# Designing a minibinder against calpastatin

Target, calpastatin from Alphaproteobacteria (possibly a single domain): MPPAGIFFGQKKTGALPSWPLLAENIPGSPRLARAEQRPNGPEGIMAELQEFVQAQDRHWPQILAELRDGRKATHWIWYVFPQLDSLGRSQMARHFGLTGRDEAADYLAHPVLGPRLRDATELLLRHEDTAPEDILGPVDALKVRSCMTLFEAVPGAPGCFREVLNLLYAGQRCPVTREALT

Starting binder: MDIYEELREELEDAYDFLSIRFPDEKAREYLLRWIRWRARRLAPDPPEREEIERELVRYVRHLFYQ

Predicted starting complex, target first:
Amino acid sequence: MPPAGIFFGQKKTGALPSWPLLAENIPGSPRLARAEQRPNGPEGIMAELQEFVQAQDRHWPQILAELRDGRKATHWIWYVFPQLDSLGRSQMARHFGLTGRDEAADYLAHPVLGPRLRDATELLLRHEDTAPEDILGPVDALKVRSCMTLFEAVPGAPGCFREVLNLLYAGQRCPVTREALT
Amino acid sequence: MDIYEELREELEDAYDFLSIRFPDEKAREYLLRWIRWRARRLAPDPPEREEIERELVRYVRHLFYQ
Repeated sequence: MPPAGIFFGQKKTGALPSWPLLAENIPGSPRLARAEQRPNGPEGIMAELQEFVQAQDRHWPQILAELRDGRKATHWIWYVFPQLDSLGRSQMARHFGLTGRDEAADYLAHPVLGPRLRDATELLLRHEDTAPEDILGPVDALKVRSCMTLFEAVPGAPGCFREVLNLLYAGQRCPVTREALT
Repeated sequence: MDIYEELREELEDAYDFLSIRFPDEKAREYLLRWIRWRARRLAPDPPEREEIERELVRYVRHLFYQ
């Protein structure tokens, strides 16, 4: 079972199954039914930094255990590896989104959140030989790339964010985050 | 909340994230990869895994056609 068959030219035992039935059943240009416009005012975007601490405190030992194992199993991505608020429209993504480089700098300067982000990031580096999709899944791997792209752009940021991008993401930055920061 | 309600919320969050950065076709591709990954993590045995995959694909079709 783990040595899955061939799909899209992949010979590895990656997580991509052969799904011709699914591809045939999905139209070329679907529209999502919940495409409601969300407010992007200040109150709808920001959690205070203490809310990040409180969310993390509920499950921090489990979050660390999953990162040490290189195998995310529970749901914490938004408040452990935050991204710009413009990169998601869900309640969690907007609530725990950061407004820009200045707020990311405040996050890094925070006496609890800064060290925690560095610790979590360094645990990912322990698994540099594992594809980030295999650690985090295909979507959360993209969220972490967005997070690392944001935080490497903070003046004076620790090098670990850049290291994750270079070693686990082949140097590829999140283009949407780069665009939003210019 | 039952497992399928949780899975649907996760799937909607994933699609929301993907739709901002990818055209619809590529976002769908990533969402199907997410479904496969998530079902495998939840149920490694093929009968149960395939049932989860089918339910999540049905939900994707509901989202895309509604």

Every structure and binding outcome here was computed, and none was measured.

Round 1. The mutation E53D shortened a glutamate in binder helix 3 that lay against target W19. The variant ranked worse than the starting design, which remained the reference. D53 had no stable partner, and the binder shifted, bringing its R21 to target S146 and its Y30 to target P138. The shorter side chain probably lacked the reach to maintain the original arrangement.

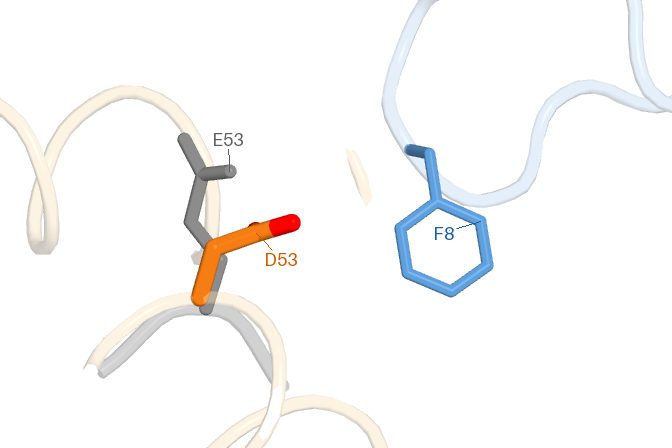
E53D near target F8, with the old side chain gray, the new one orange and the target blue. In every panel, a dashed line is a polar contact in that particular model; only those that persist from model to model count as bonds in the text.

Round 2. A14L enlarged a helix 1 alanine that rested on target V139. It was predicted to impair binding and was dropped. Leucine still met V139, but the binder moved and its Y30 reached target P138. This suggested that the space beside V139 suited a small side chain.

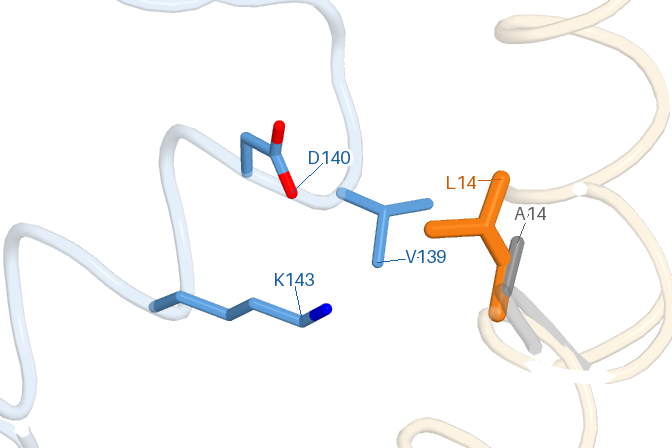
A14L beside target V139, D140 and K143.

Round 3. E9F replaced a helix 1 glutamate that had no consistent contact with the target. The variant outperformed the reference in silico and took its place. F9 only grazed target M92, while a shift brought binder Y30 onto target P138. So light a touch hardly explained the gain; removing a charge or repositioning the binder may have mattered more.

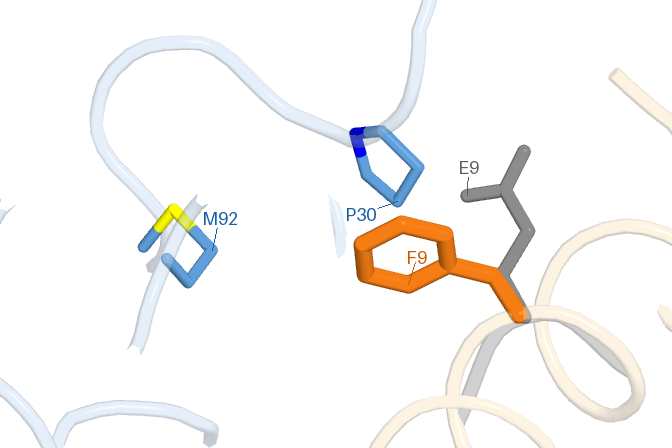
E9F with target P30 and M92.

Round 4. In helix 2, W37F changed a tryptophan that lay across target L136, G137 and P138. The mutation was computed to be favorable and was carried forward. Phenylalanine covered the same stretch from a shifted position. The smaller ring presumably fitted this surface more easily, with no need for tryptophan's hydrogen bond donor.

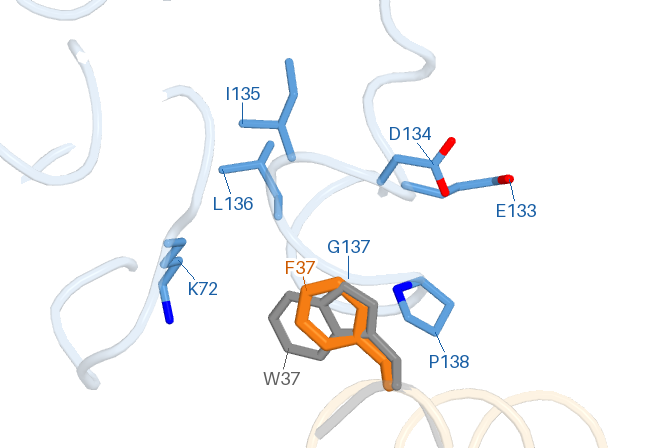
W37F with target K72 and the stretch from E133 to P138.

Round 5. E10V put a small, branched hydrocarbon in place of a helix 1 glutamate that leaned on target H75. It ranked better and became part of the reference. V10 kept that contact. As the binder settled, its D13 pressed against target S90, its L18 eased away from target V139, and its R21 lost a hydrogen bond to the target L87 backbone. A nonpolar group probably covered the histidine without the cost of stripping water from a carboxylate.

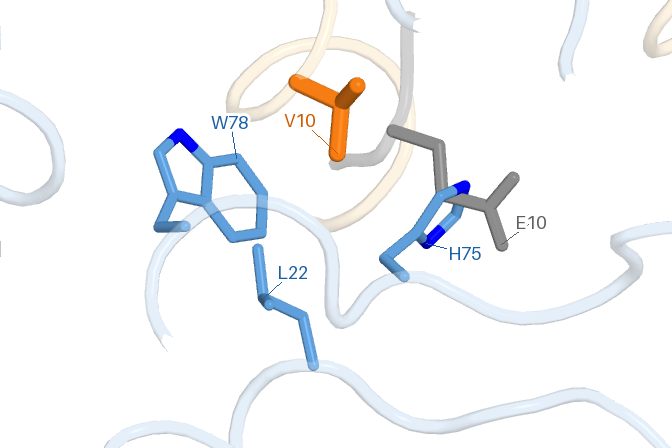
E10V among target L22, H75 and W78.

Round 6. D13E+L18R altered two helix 1 positions. D13 had hydrogen-bonded to target W78 and S90 and formed a salt bridge with target K143, while L18 brushed target V139 and L142. The pair ranked far worse and was discarded. The binder docked differently: E13 retained the polar bonds but lost the close packing against W78 and S90, and R18 found no lasting partner. Either the longer acid or a charge beside a hydrophobic patch could have been responsible.

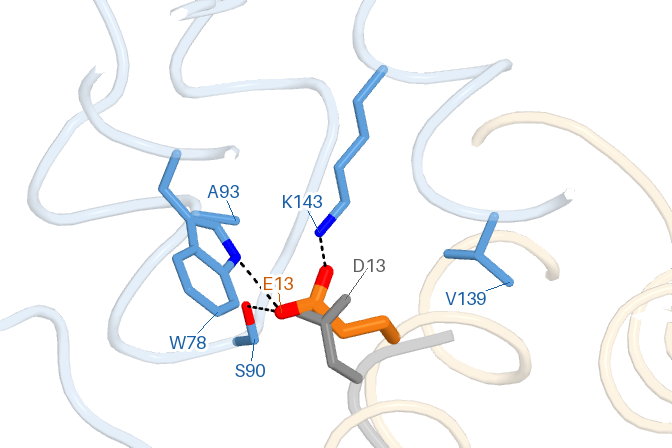
D13E with target W78, S90 and K143.

Round 7. D16V removed a helix 1 aspartate that nestled against the target loop of G88, R89 and S90, hydrogen-bonding to the backbone of the latter two. The variant underperformed severely in silico, so the reference stood. Its placement on the target could not be predicted reliably, leaving no new contacts to interpret. Valine's side chain cannot accept hydrogen bonds, so an important anchor was probably lost.

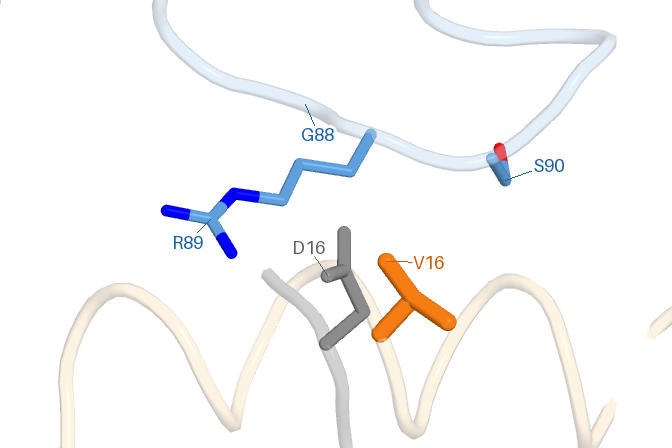
D16V at target G88, R89 and S90.

Round 8. D16E+Y30I lengthened that same aspartate and replaced a helix 2 tyrosine lying on target P138 and L142. Predicted binding was essentially unchanged, and neither mutation was kept. E16 only skimmed target R89 and S90, I30 retained P138, and binder R21 regained its bond to the target L87 backbone. Set beside D16V, this suggested that an acid at position 16 mattered more than its exact length, although the two mutations could have offset each other.

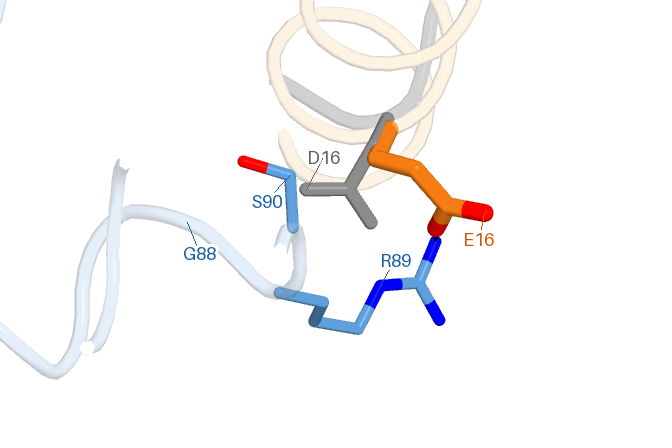
D16E alongside target G88, R89 and S90.

Round 9. M1V+R33V changed the binder's first residue, which lightly touched target A23 and I26, and a helix 2 arginine resting on target P138. The combination was computed to be unfavorable and was set aside. V1 made no persistent contact, while V33 still met P138. In the shifted complex, binder L18 and R21 engaged target V139 and L87, respectively, but binder Y30 left P138. Poorer coverage of the proline may have contributed, though neither mutation could be singled out.

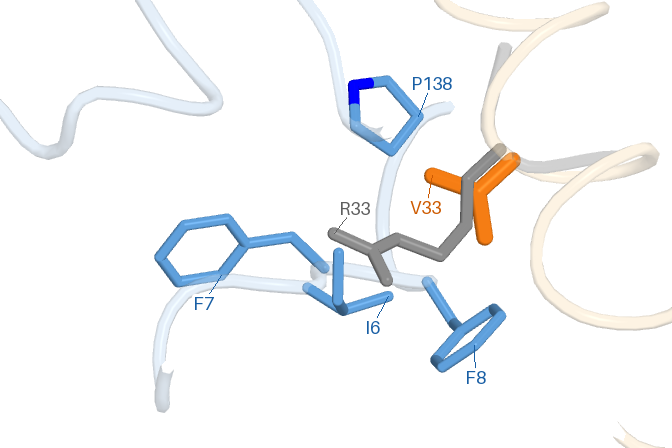
R33V with target I6, F7, F8 and P138.

Round 10. I3M+V10I exchanged two hydrophobic residues in helix 1, where I3 contacted target L16 and W19 and V10 contacted target H75. The variant ranked about level with the reference, which was retained. I10 reached target W78 as well as H75, but M3 disengaged and binder R41 lost its hydrogen bond to the target K72 backbone. Position 10 appeared to tolerate a slightly larger nonpolar group, with gains and losses perhaps cancelling.

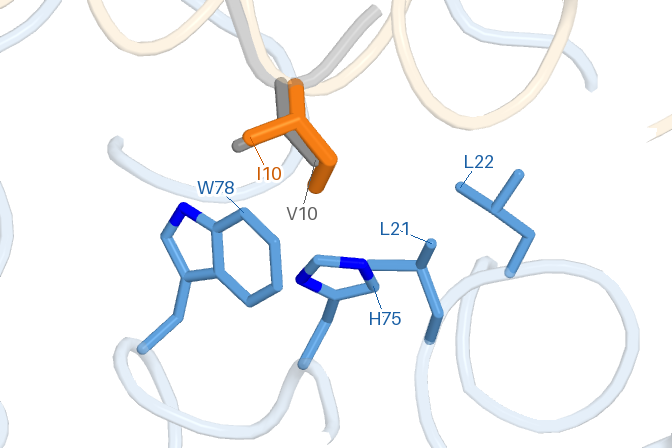
V10I near target L21, L22, H75 and W78.

Round 11. F17N+L42N made two hydrophobic positions polar. F17, in helix 1, had sat among target Q83, V139, L142 and K143, and L42, in helix 2, against target W19. The pair was predicted to improve binding and gave the new reference. N17 hydrogen-bonded to the target L87 backbone and still touched K143, whereas N42 had no regular partner. Binder L18 returned to V139, and binder R21 bonded to Q83 and the L142 backbone. This polar network may have helped, but the gain could be assigned only to the pair.

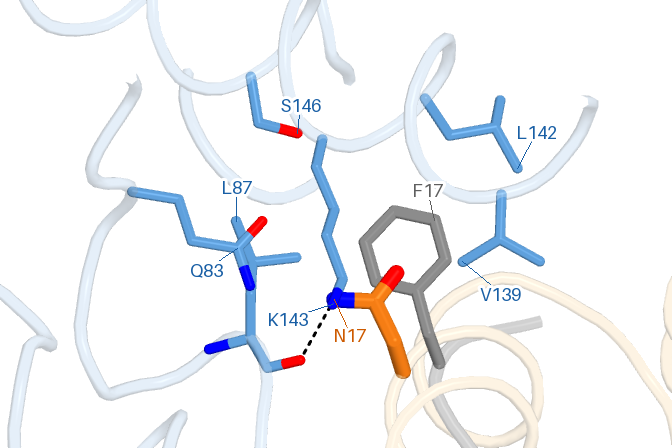
F17N amid target Q83, L87, V139, L142 and K143.

Round 12. W34N replaced a helix 2 tryptophan that covered target V139. It underperformed in silico and was not adopted. N34 touched target P138 and V139, but the binder moved and its R38 no longer lay against target H75. A small amide was probably a poor substitute for a broad ring on this nonpolar surface.

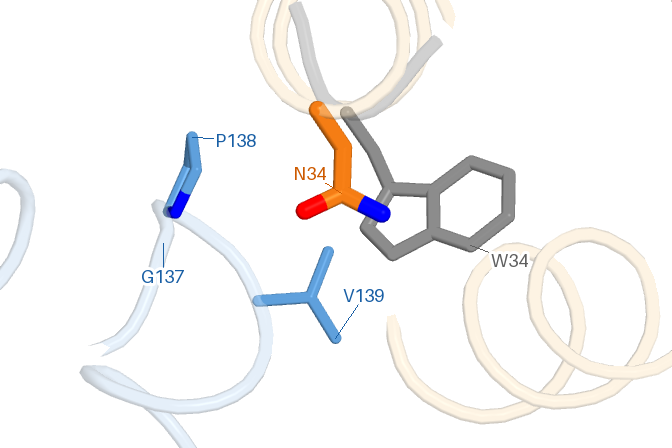
W34N beside target G137, P138 and V139.

Round 13. A27V added bulk at a helix 2 position with no sustained target contact. The variant ranked worse, and alanine stayed. V27 did not engage the target either, yet the binder shifted and its D16 lost a salt bridge to target R89. Local contacts offered no explanation; valine may have disturbed the binder's own packing or helix, since β-branched residues favor helices less than alanine does.

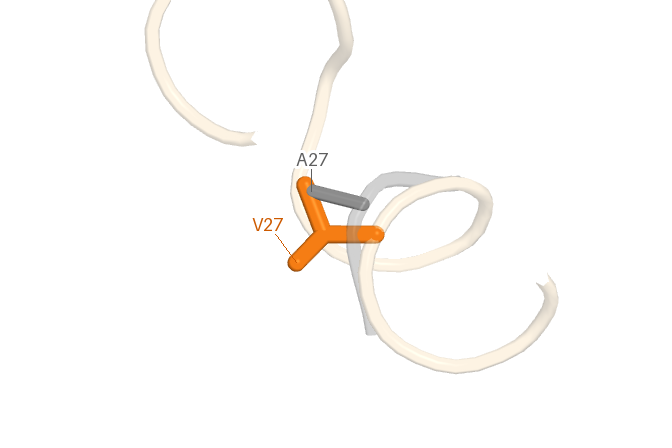
A27V, with no target residue close enough to be drawn.

Round 14. N17F+Y30I restored phenylalanine where N17 had contacted target L87 and K143, and again replaced the tyrosine on target P138 and L142. The pair was computed to be roughly neutral, leaving the reference in place. F17 recovered its former contacts, and I30 only grazed target P138 and V139. Binder R21 traded target Q83 and L142 for the L87 backbone. Position 17 thus seemed to allow either a polar or an aromatic solution, a further reason not to credit N17 alone for round 11.

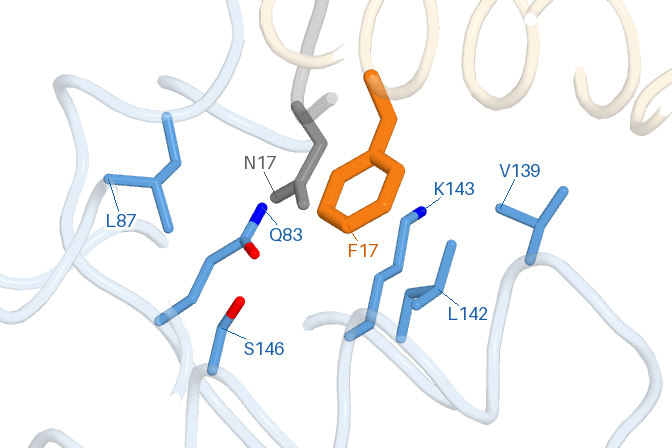
N17F with target Q83, L87, V139, L142 and K143.

Round 15. R21Q neutralized a helix 1 arginine that hydrogen-bonded to target Q83, S146 and the L142 backbone, lay against target L87 and L142, and sat near the like charge of target R145. The ranking hardly changed, and R21 was kept. Q21 retained only the L87 contact, while binder E6 gained a hydrogen bond to target H75. Relief of charge repulsion may have balanced the lost bonds.

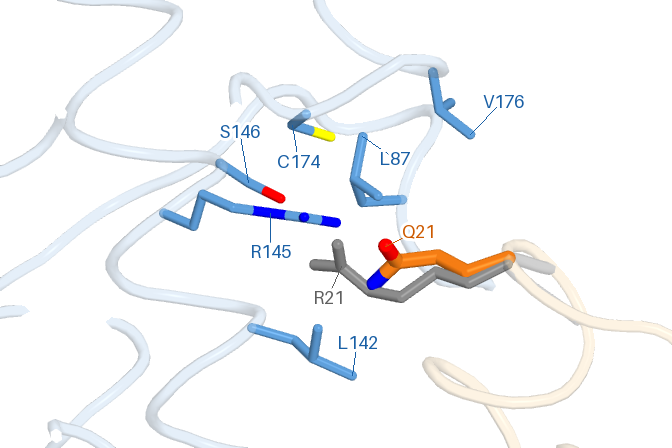
R21Q near target L87, L142, R145 and S146.

The best design was the reference from round 11, carrying E9F+E10V+F17N+W37F+L42N. It ranked far better than the start, and its interface was predicted with confidence.

Final binder: MDIYEELRFVLEDAYDNLSIRFPDEKAREYLLRWIRFRARRNAPDPPEREEIERELVRYVRHLFYQ

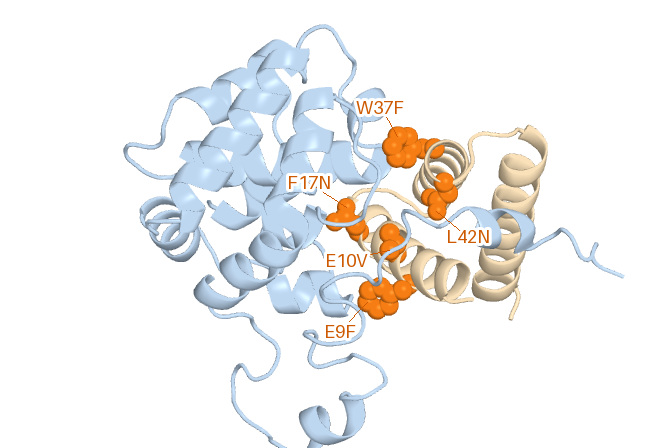
The final complex, with the target pale blue, the binder pale orange and the side chains that differ from the start as orange spheres.

Taken together, the predictions favored a binder that anchored helix 1 with acids. Binder D13 engaged target W78, S90 and K143, and binder D16 held the target loop from G88 to S90. Glutamate at position 16 was tolerated in a double mutant, whereas valine there was strongly disfavored, as was D13E+L18R. Nearby, the preferred choices were phenylalanine at binder position 9, a branched nonpolar residue at 10 against target H75, and alanine rather than leucine at 14 against target V139. Binder positions 17 and 21 appeared more permissive, accepting asparagine or phenylalanine and arginine or glutamine, respectively.

On helix 2, the predictions favored aromatic cover for the target's nonpolar patch of L136, G137, P138 and V139, with tryptophan at binder position 34 and phenylalanine at 37, flanked by binder Y30 and R33 on the proline. They argued against a small polar residue at 34, against the M1V+R33V pair, and against β-branched bulk at 27, even though that position lay outside the modelled interface.